An aspartate in an exposed loop marks this site on the ribonuclease P protein component from Chloroflexota, with leucine, proline and tyrosine following it along the chain. The binder is an antibody Fv. Every structure and binding outcome here comes from computational prediction, and none is measured.

Target: MRKQLRLRRAKDFARLRQQGQTIRHPLMILSLLPNDLPYNRYGIITSKRLGNAVKRNRTRRLIREAVRLLHDGLKQGYDVVIITRHESVGKPYKVIQEAVYQLFLRVNLVKENK

Starting design: VH: QVQLQQSDAELVKPGASVKISCKASGYTTTDYFNHWAKQKPEQGLEWIGYIIIATGETKYNEKFKGKATLTADKSSSTAYMQLNSLTSEDSAVYFCKRNNSSHWGQGTTLTVSS VL: DIQMTQSPASLSVSVGETVTITCRASENIDNELAWYQQKQGKSPQLLVYAASDLMDGVPSRFSGSGSGTQYSLKINSLQSEDFGSYYCQHYLKGRRTFGGGTRLEIK

The predicted pose of the binder on its target:
Amino acid sequence: MRKQLRLRRAKDFARLRQQGQTIRHPLMILSLLPNDLPYNRYGIITSKRLGNAVKRNRTRRLIREAVRLLHDGLKQGYDVVIITRHESVGKPYKVIQEAVYQLFLRVNLVKENK
Amino acid sequence: QVQLQQSDAELVKPGASVKISCKASGYTTTDYFNHWAKQKPEQGLEWIGYIIIATGETKYNEKFKGKATLTADKSSSTAYMQLNSLTSEDSAVYFCKRNNSSHWGQGTTLTVSS
Amino acid sequence: DIQMTQSPASLSVSVGETVTITCRASENIDNELAWYQQKQGKSPQLLVYAASDLMDGVPSRFSGSGSGTQYSLKINSLQSEDFGSYYCQHYLKGRRTFGGGTRLEIK
Repeated sequence: MRKQLRLRRAKDFARLRQQGQTIRHPLMILSLLPNDLPYNRYGIITSKRLGNAVKRNRTRRLIREAVRLLHDGLKQGYDVVIITRHESVGKPYKVIQEAVYQLFLRVNLVKENK
Repeated sequence: QVQLQQSDAELVKPGASVKISCKASGYTTTDYFNHWAKQKPEQGLEWIGYIIIATGETKYNEKFKGKATLTADKSSSTAYMQLNSLTSEDSAVYFCKRNNSSHWGQGTTLTVSS
Repeated sequence: DIQMTQSPASLSVSVGETVTITCRASENIDNELAWYQQKQGKSPQLLVYAASDLMDGVPSRFSGSGSGTQYSLKINSLQSEDFGSYYCQHYLKGRRTFGGGTRLEIK
């Protein structure tokens, strides 16, 4: 995923937490807020309760890859944070990918076909 | 298509105030950042600031604090810029712009003349 | 504040030539840079964002490049509709500063 598309600053995460629209899935939570850019930015938060660093890093990588593959099919101009839940640990990539897609669908971020 | 319609040109005396409007039409959301810029004849562009129409949140170029006041009417999808204590230095074309498109308003020419 | 130094201020060229416009930021802007085109009497139009990404509908003869403090817009095989003014703009941390502009004129 391109560096420009990564949400990195603490204040940007804080803005999402305070003002963002939140949608829940059994595996993860998505928060969404319009940004001031012609592109989306994405952040992934893993709970300290998910386990050791290896498990947290794997879960983060799977979500990041799912987002990367979906990015061009999404409406742009939004900051997005995905917060992992315990149920996502150990899931195969396909399950993670489907959860990410469903979250984007529910917030109407998936582009419509013409 | 989305269009940004600005109010008509203004001819005003020094010391007066003016309020320029920027109305969005052709779509359904008020969550967009609305930016303002100043351009004097045959000169470059200066960013004045933005307002988020949905929340009223603003950010200003320091140069324009005290000169410009940005407001919005969420129900009409209209942003406003008030310019105070006008001098000939304020004579310019003023543009509004949304963050998620290349679309700018048509510009509003302000002439401050004694 | 971050200053944007754009050069050249003006350039007289013929159709078919290749031009490069440069923009230097006073500090690292981390590729948060846009290029605008403004034809006389018209509103500016966004060409490039994130230093190198073209807006939909922008001809491929336009390209942006650079990183850190140094950025460029290149126009290959210049067309008659490309004449006008060009501005860089950083948008780091929600602030905006335009460069001084480049007037591109027919020789």

HC and LC denote the binder's heavy and light chains, each numbered sequentially. At the start, LC Arg96 forms a salt bridge with target Asp36, while HC Phe33 and Asn99 lie against target Asn35 and Asp36. LC Tyr49, Ala50 and Tyr91 cover the target's Leu37–Tyr39 stretch. This design is the first running best.

## Candidate 1

The HC Phe33→Tyr + LC Tyr49→Gln variant is predicted to underperform the running best. HC Phe33, in CDR-H1, rests on target Asn35 and Asp36, and the framework residue LC Tyr49 rests on target Pro38 and Tyr39. The variant has no reliable pose, so its contacts are unknown. Glutamine gives up an aromatic face suited to those target rings, a plausible cost, though the edits cannot be separated.

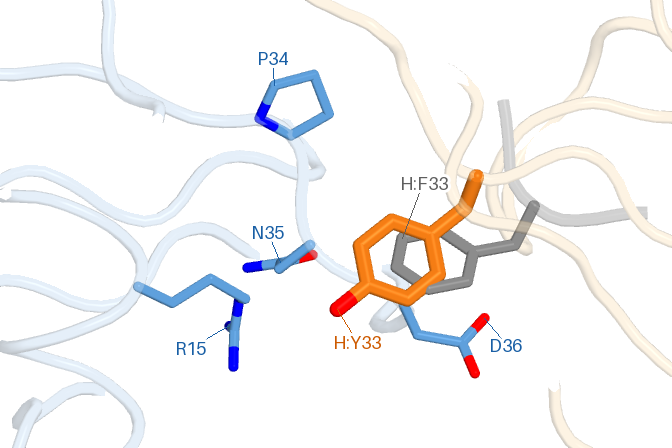
HC Phe33→Tyr near target Asn35 and Asp36, with the old side chain gray, the new one orange and target residues blue. The close-ups each come from a single predicted structure, whose polar contacts are dashed; only those that persist from model to model count as bonds in the text.

## Candidate 2

The binder bearing HC Phe33→Lys + HC Asn100→Asp + LC Ala50→His + LC Asp53→Tyr falls below the running best in predicted binding. No dependable pose emerges. The edits remove the ring against target Asn35 and Asp36, put a charge where CDR-H3 meets target Gly77, and enlarge the CDR-L2 residue against target Tyr39. They also take away the carboxylate paired with target Arg2. Any of these could contribute.

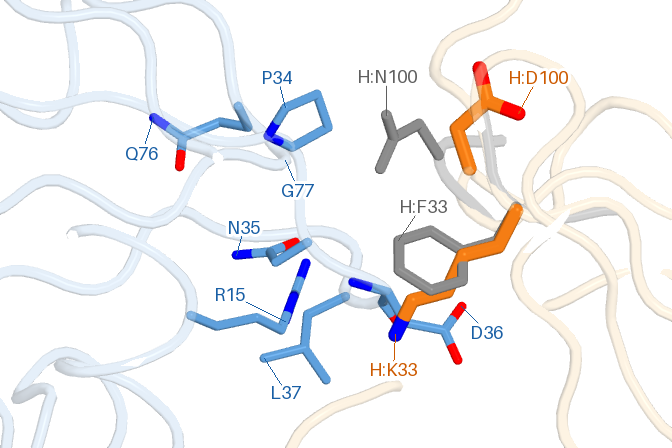
HC Phe33→Lys + HC Asn100→Asp near target Asn35, Asp36 and Gly77, with the variant laid onto the earlier pose.

## Candidate 3

What LC Tyr49→Asn produces is much weaker predicted binding. The model no longer places the binder with confidence. Because this edit stands alone, it shows that a framework position can matter greatly. A short, polar amide probably cannot replace the broad surface that tyrosine offers target Pro38 and Tyr39.

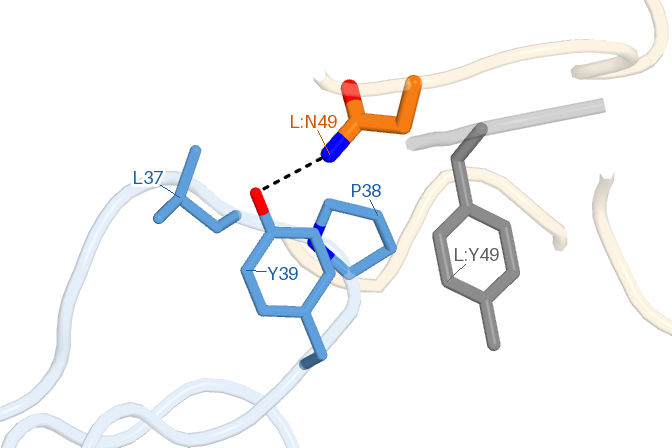
LC Tyr49→Asn beside target Leu37, Pro38 and Tyr39.

## Candidate 4

The HC Asp31→Glu + LC Glu32→Met + LC Ser52→Tyr + LC Gly94→Pro variant is predicted to underperform the running best by a wide margin. HC Asp31 lies against target Pro34. The LC positions only graze the target: Glu32 at target Gln4 and Tyr39, Ser52 at target Arg2, and Gly94 at target Asp36. Proline could distort CDR-L3, but without a trustworthy pose the cause stays open.

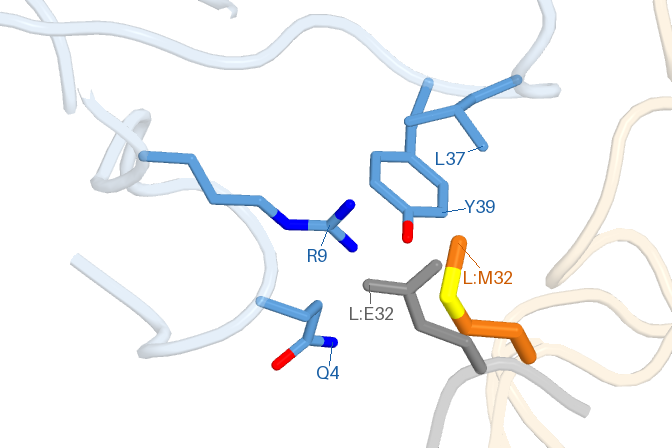
LC Glu32→Met near target Gln4, Leu37 and Tyr39.

## Candidate 5

The binder bearing HC Asp31→Tyr far outperforms the running best in the prediction. Where aspartate meets target Pro34, tyrosine reaches target Gln19 on a helix and Leu33 on a strand. A large ring probably suits this partly nonpolar patch better than a short carboxylate does.

The pose also shifts. HC Glu57 gains a salt bridge to target Arg15 and LC Glu32 a hydrogen bond to target Tyr39, while LC Asp30 and Asn31 lose their backbone hydrogen bonds to target Gln4. The benefit may therefore come partly from reseating the binder. HC Tyr31 is carried forward.

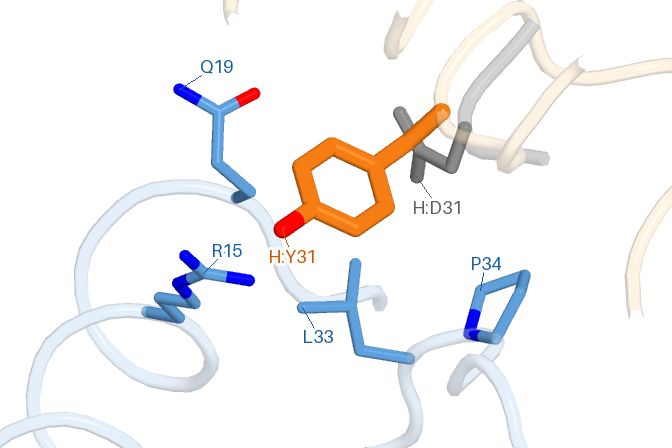
HC Asp31→Tyr among target Arg15, Gln19, Leu33 and Pro34, with the old binder laid onto the new pose.

## Candidate 6

What LC Tyr91→Phe produces is weaker predicted binding. This CDR-L3 ring keeps its contact with target Leu37 and Pro38 and now also meets target Tyr39. Chemically, only a hydroxyl is lost, and the contacts do not explain the decline. The running best keeps tyrosine.

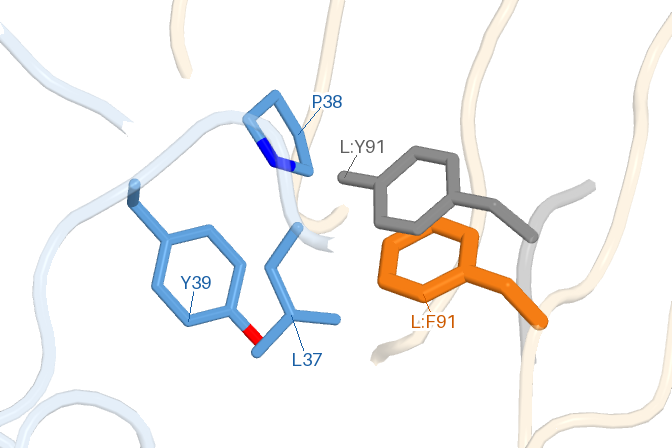
LC Tyr91→Phe against target Leu37, Pro38 and Tyr39.

## Candidate 7

The HC Tyr31→Val + LC Tyr91→His variant's predicted binding falls far short of the running best. Valine touches target Leu33 and Pro34 but does not reach target Gln19. Histidine stays on target Leu37 and trades target Pro38 for Tyr39.

The bridge from HC Glu57 to target Arg15 disappears, although LC Asp30 regains its bond to target Gln4 and LC Leu46 meets target Pro38. This looks like a partial return to the starting arrangement. Valine's shorter reach may be responsible, but the more polar histidine could share the cost.

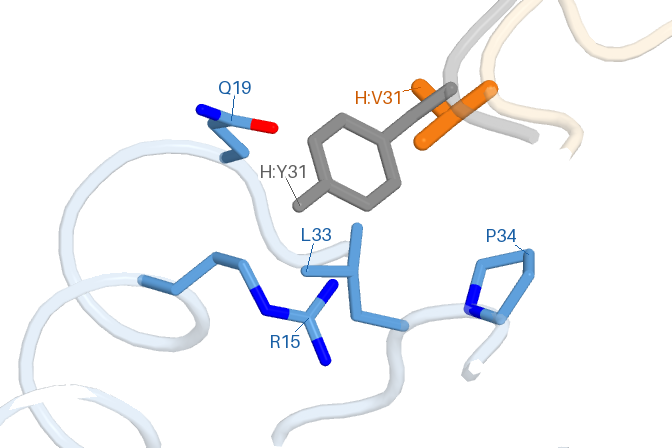
HC Tyr31→Val near target Arg15, Gln19, Leu33 and Pro34.

## Candidate 8

The binder bearing HC Phe33→Tyr + HC Arg98→Ile + HC Asn99→Gly + LC Tyr91→Phe is predicted to outperform the running best. HC Tyr33 keeps the ring against target Asn35 and Asp36. HC position 98 has no lasting contact before or after, and LC Phe91 stays on target Leu37 while leaving Pro38.

HC Gly99 gives up asparagine's hydrogen bond to the target Asn35 backbone and only brushes target Asp36 and Leu37. Its neighbor HC Asn100 takes over that bond, leaves target Pro38, settles against target Asp36 and bonds to the target Gly77 backbone. Glycine may let CDR-H3 adjust, though no edit can be credited individually. All four are carried forward, including the LC Phe91 that is unfavorable alone in candidate 6.

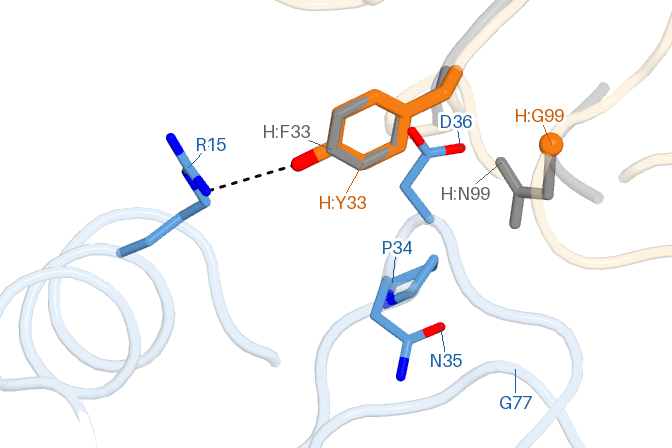
HC Phe33→Tyr + HC Asn99→Gly near target Asn35, Asp36 and Gly77.

## Candidate 9

What HC Thr30→Leu + HC Tyr32→His produces is much weaker predicted binding. Neither original CDR-H1 residue holds a steady contact, and leucine adds none. Histidine meets target Pro34 and Tyr78, while HC Thr29 gains contact with target Pro34 and LC Asp56 with target Lys111.

However, target Arg15 loses its hydrogen bond from HC Tyr31 and its bridge to HC Glu57, and HC Asn100 releases the target Asn35 backbone. The edits may disturb the loop around HC Tyr31, exchanging well-placed polar bonds for less useful packing.

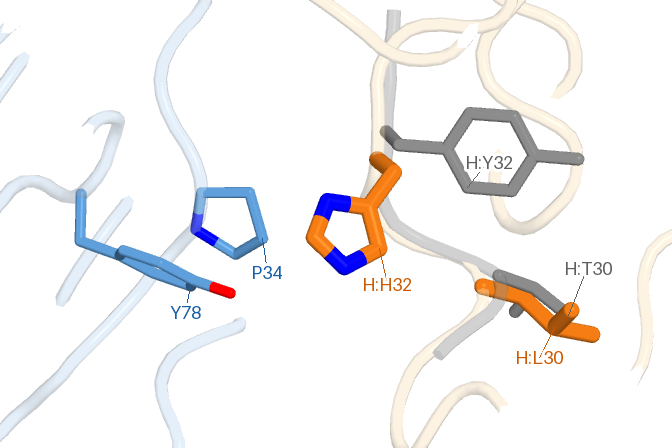
HC Thr30→Leu + HC Tyr32→His near target Pro34 and Tyr78.

## Candidate 10

The HC Thr29→Phe + LC Asn31→Asp + LC Leu92→Asp + LC Lys93→Glu variant is predicted to underperform the running best severely. Beforehand, HC Thr29 skims target Pro34, LC Asn31 has a backbone hydrogen bond with target Gln4, LC Leu92 has no stable partner, and LC Lys93 grazes target Arg9. Added acids might seem suited to such a basic target, yet no credible pose results. The clustered charge and the bulky phenylalanine are both possible causes.

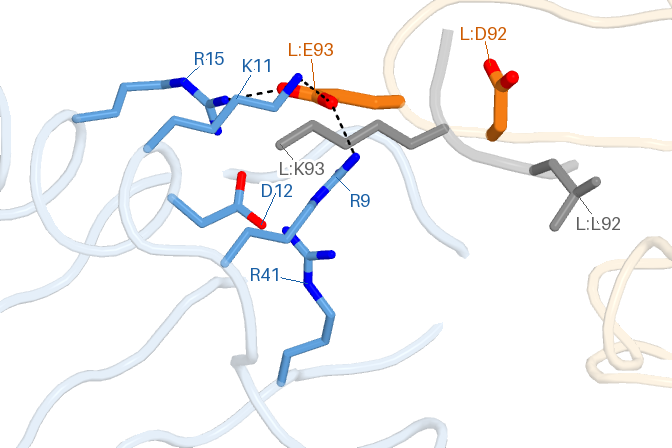
LC Leu92→Asp + LC Lys93→Glu near target Arg9, Lys11 and Arg15.

## Candidate 11

The binder bearing HC Ser102→Asp + LC Glu32→Met outperforms the running best in predicted binding. HC position 102, in CDR-H3, stays out of steady contact. In CDR-L1, methionine replaces glutamate's hydrogen bond to target Tyr39 with a light touch on target Leu37 and Tyr39.

Also lost are the HC Asn100 bond to target Asn35, the LC Asp30 bridge to target Lys3 and the LC Leu46 contact with target Pro38. The contacts do not account for the gain, although a neutral side chain may sit more comfortably beside this nonpolar stretch. Both edits are carried forward.

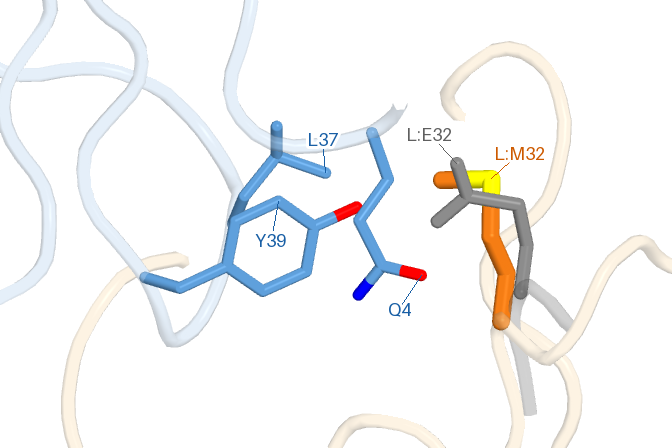
LC Glu32→Met beside target Gln4, Leu37 and Tyr39.

## Candidate 12

What HC Tyr31→His + HC Glu57→Tyr + HC Gly99→Lys + LC Tyr49→Met produces is far weaker predicted binding. The pose becomes uncertain. The edits replace the tyrosine and the CDR-H2 glutamate that hold target Arg15, insert a long charged chain near target Asp36 and Leu37, and remove the ring on target Pro38 and Tyr39. With so much of the interface altered, no single cause can be assigned.

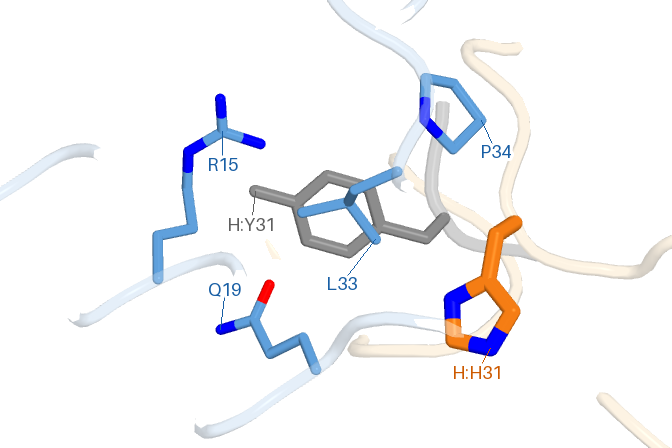
HC Tyr31→His near target Arg15, Gln19, Leu33 and Pro34.

## Candidate 13

The HC Tyr33→Lys variant's predicted binding lies far below the running best. The ring against target Asn35 and Asp36 is gone, and no convincing pose remains. Lysine could in principle pair with target Asp36, but LC Arg96 already does so. Together with candidate 2, this suggests that the position needs a flat packing surface more than another positive charge.

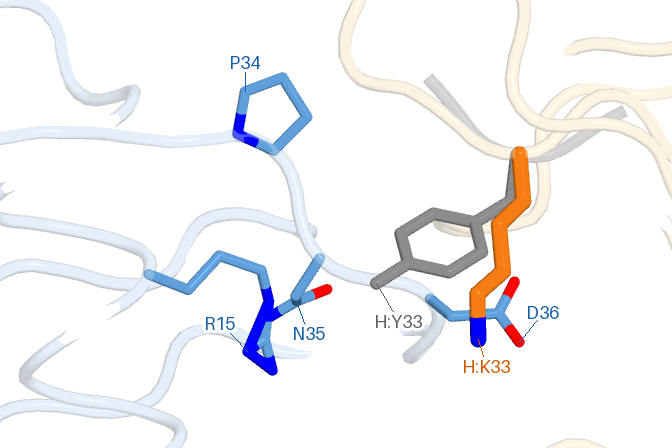
HC Tyr33→Lys near target Asn35 and Asp36.

## Candidate 14

The binder bearing LC Asp53→Asn is predicted to perform about like the running best. The salt bridge to target Arg2 dwindles to a glancing contact. That bridge apparently contributes little, perhaps because a charge pair near the target's terminus is exposed to water. The running best keeps aspartate.

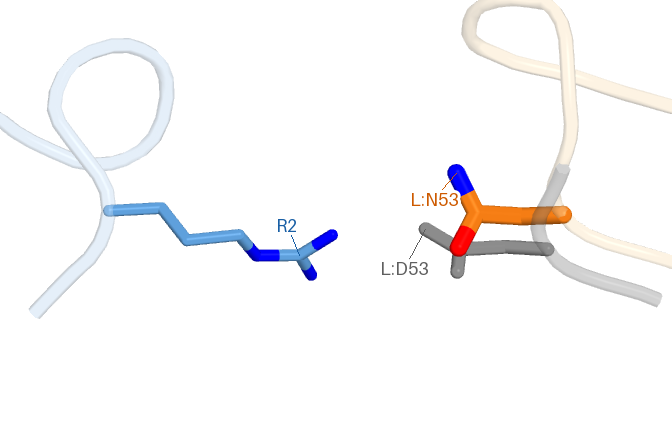
LC Asp53→Asn beside target Arg2.

## Candidate 15

What LC Arg96→Asn produces is much weaker predicted binding. From CDR-L3, arginine engages both the carboxylate and the backbone of target Asp36. Asparagine, shorter and neutral, makes no lasting contact, and HC Tyr31 also slips off target Pro34. Unlike the bridge to target Arg2, this pairing appears to anchor the complex.

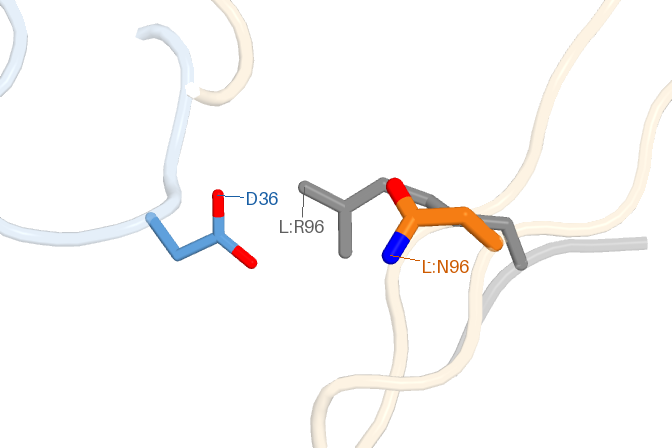
LC Arg96→Asn beside target Asp36.

## The overall best

Candidate 11 is the best design, with a confidently modelled interface and far better predicted binding than the start. It carries HC Asp31→Tyr + HC Phe33→Tyr + HC Arg98→Ile + HC Asn99→Gly + HC Ser102→Asp + LC Glu32→Met + LC Tyr91→Phe.

Final design: VH: QVQLQQSDAELVKPGASVKISCKASGYTTTYYYNHWAKQKPEQGLEWIGYIIIATGETKYNEKFKGKATLTADKSSSTAYMQLNSLTSEDSAVYFCKIGNSDHWGQGTTLTVSS VL: DIQMTQSPASLSVSVGETVTITCRASENIDNMLAWYQQKQGKSPQLLVYAASDLMDGVPSRFSGSGSGTQYSLKINSLQSEDFGSYYCQHFLKGRRTFGGGTRLEIK

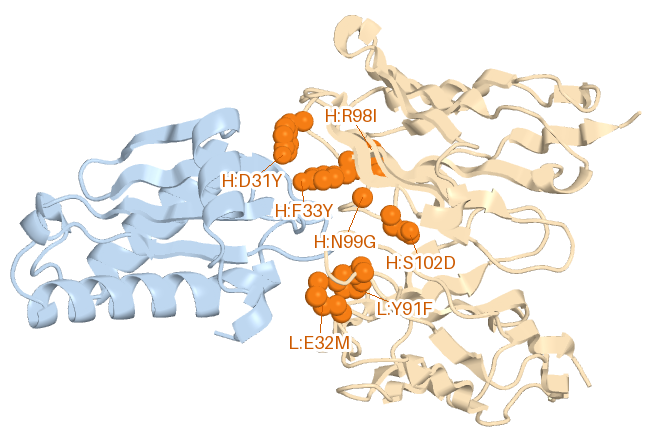
The final complex, with the target pale blue, the binder pale orange and side chains that differ from the start as orange spheres.

## What the target wants

The predictions favor enclosing target Asp36 with a long, positive side chain at LC 96 and an aromatic ring at HC 33. HC His35 adds a hydrogen bond to that aspartate, and HC Asn100 lies against it while bonding to the target Gly77 backbone.

On one flank, they favor tyrosine at HC 31, spanning target Gln19, Leu33 and Pro34 and joining HC Glu57 at target Arg15. On the other, they favor rings over target Leu37–Tyr39: tyrosine at LC 49, and tyrosine or phenylalanine at LC 91 depending on the accompanying edits. The charge at LC 53 appears dispensable, while the final bridge from LC Asp56 to target Lys111 is untested.

The clearest things to avoid are lysine at HC 33 and asparagine at LC 49 or LC 96. With less certainty, since the edits come in groups, the predictions also disfavor shrinking HC Tyr31, changing its neighbors and clustering acids in the LC loops.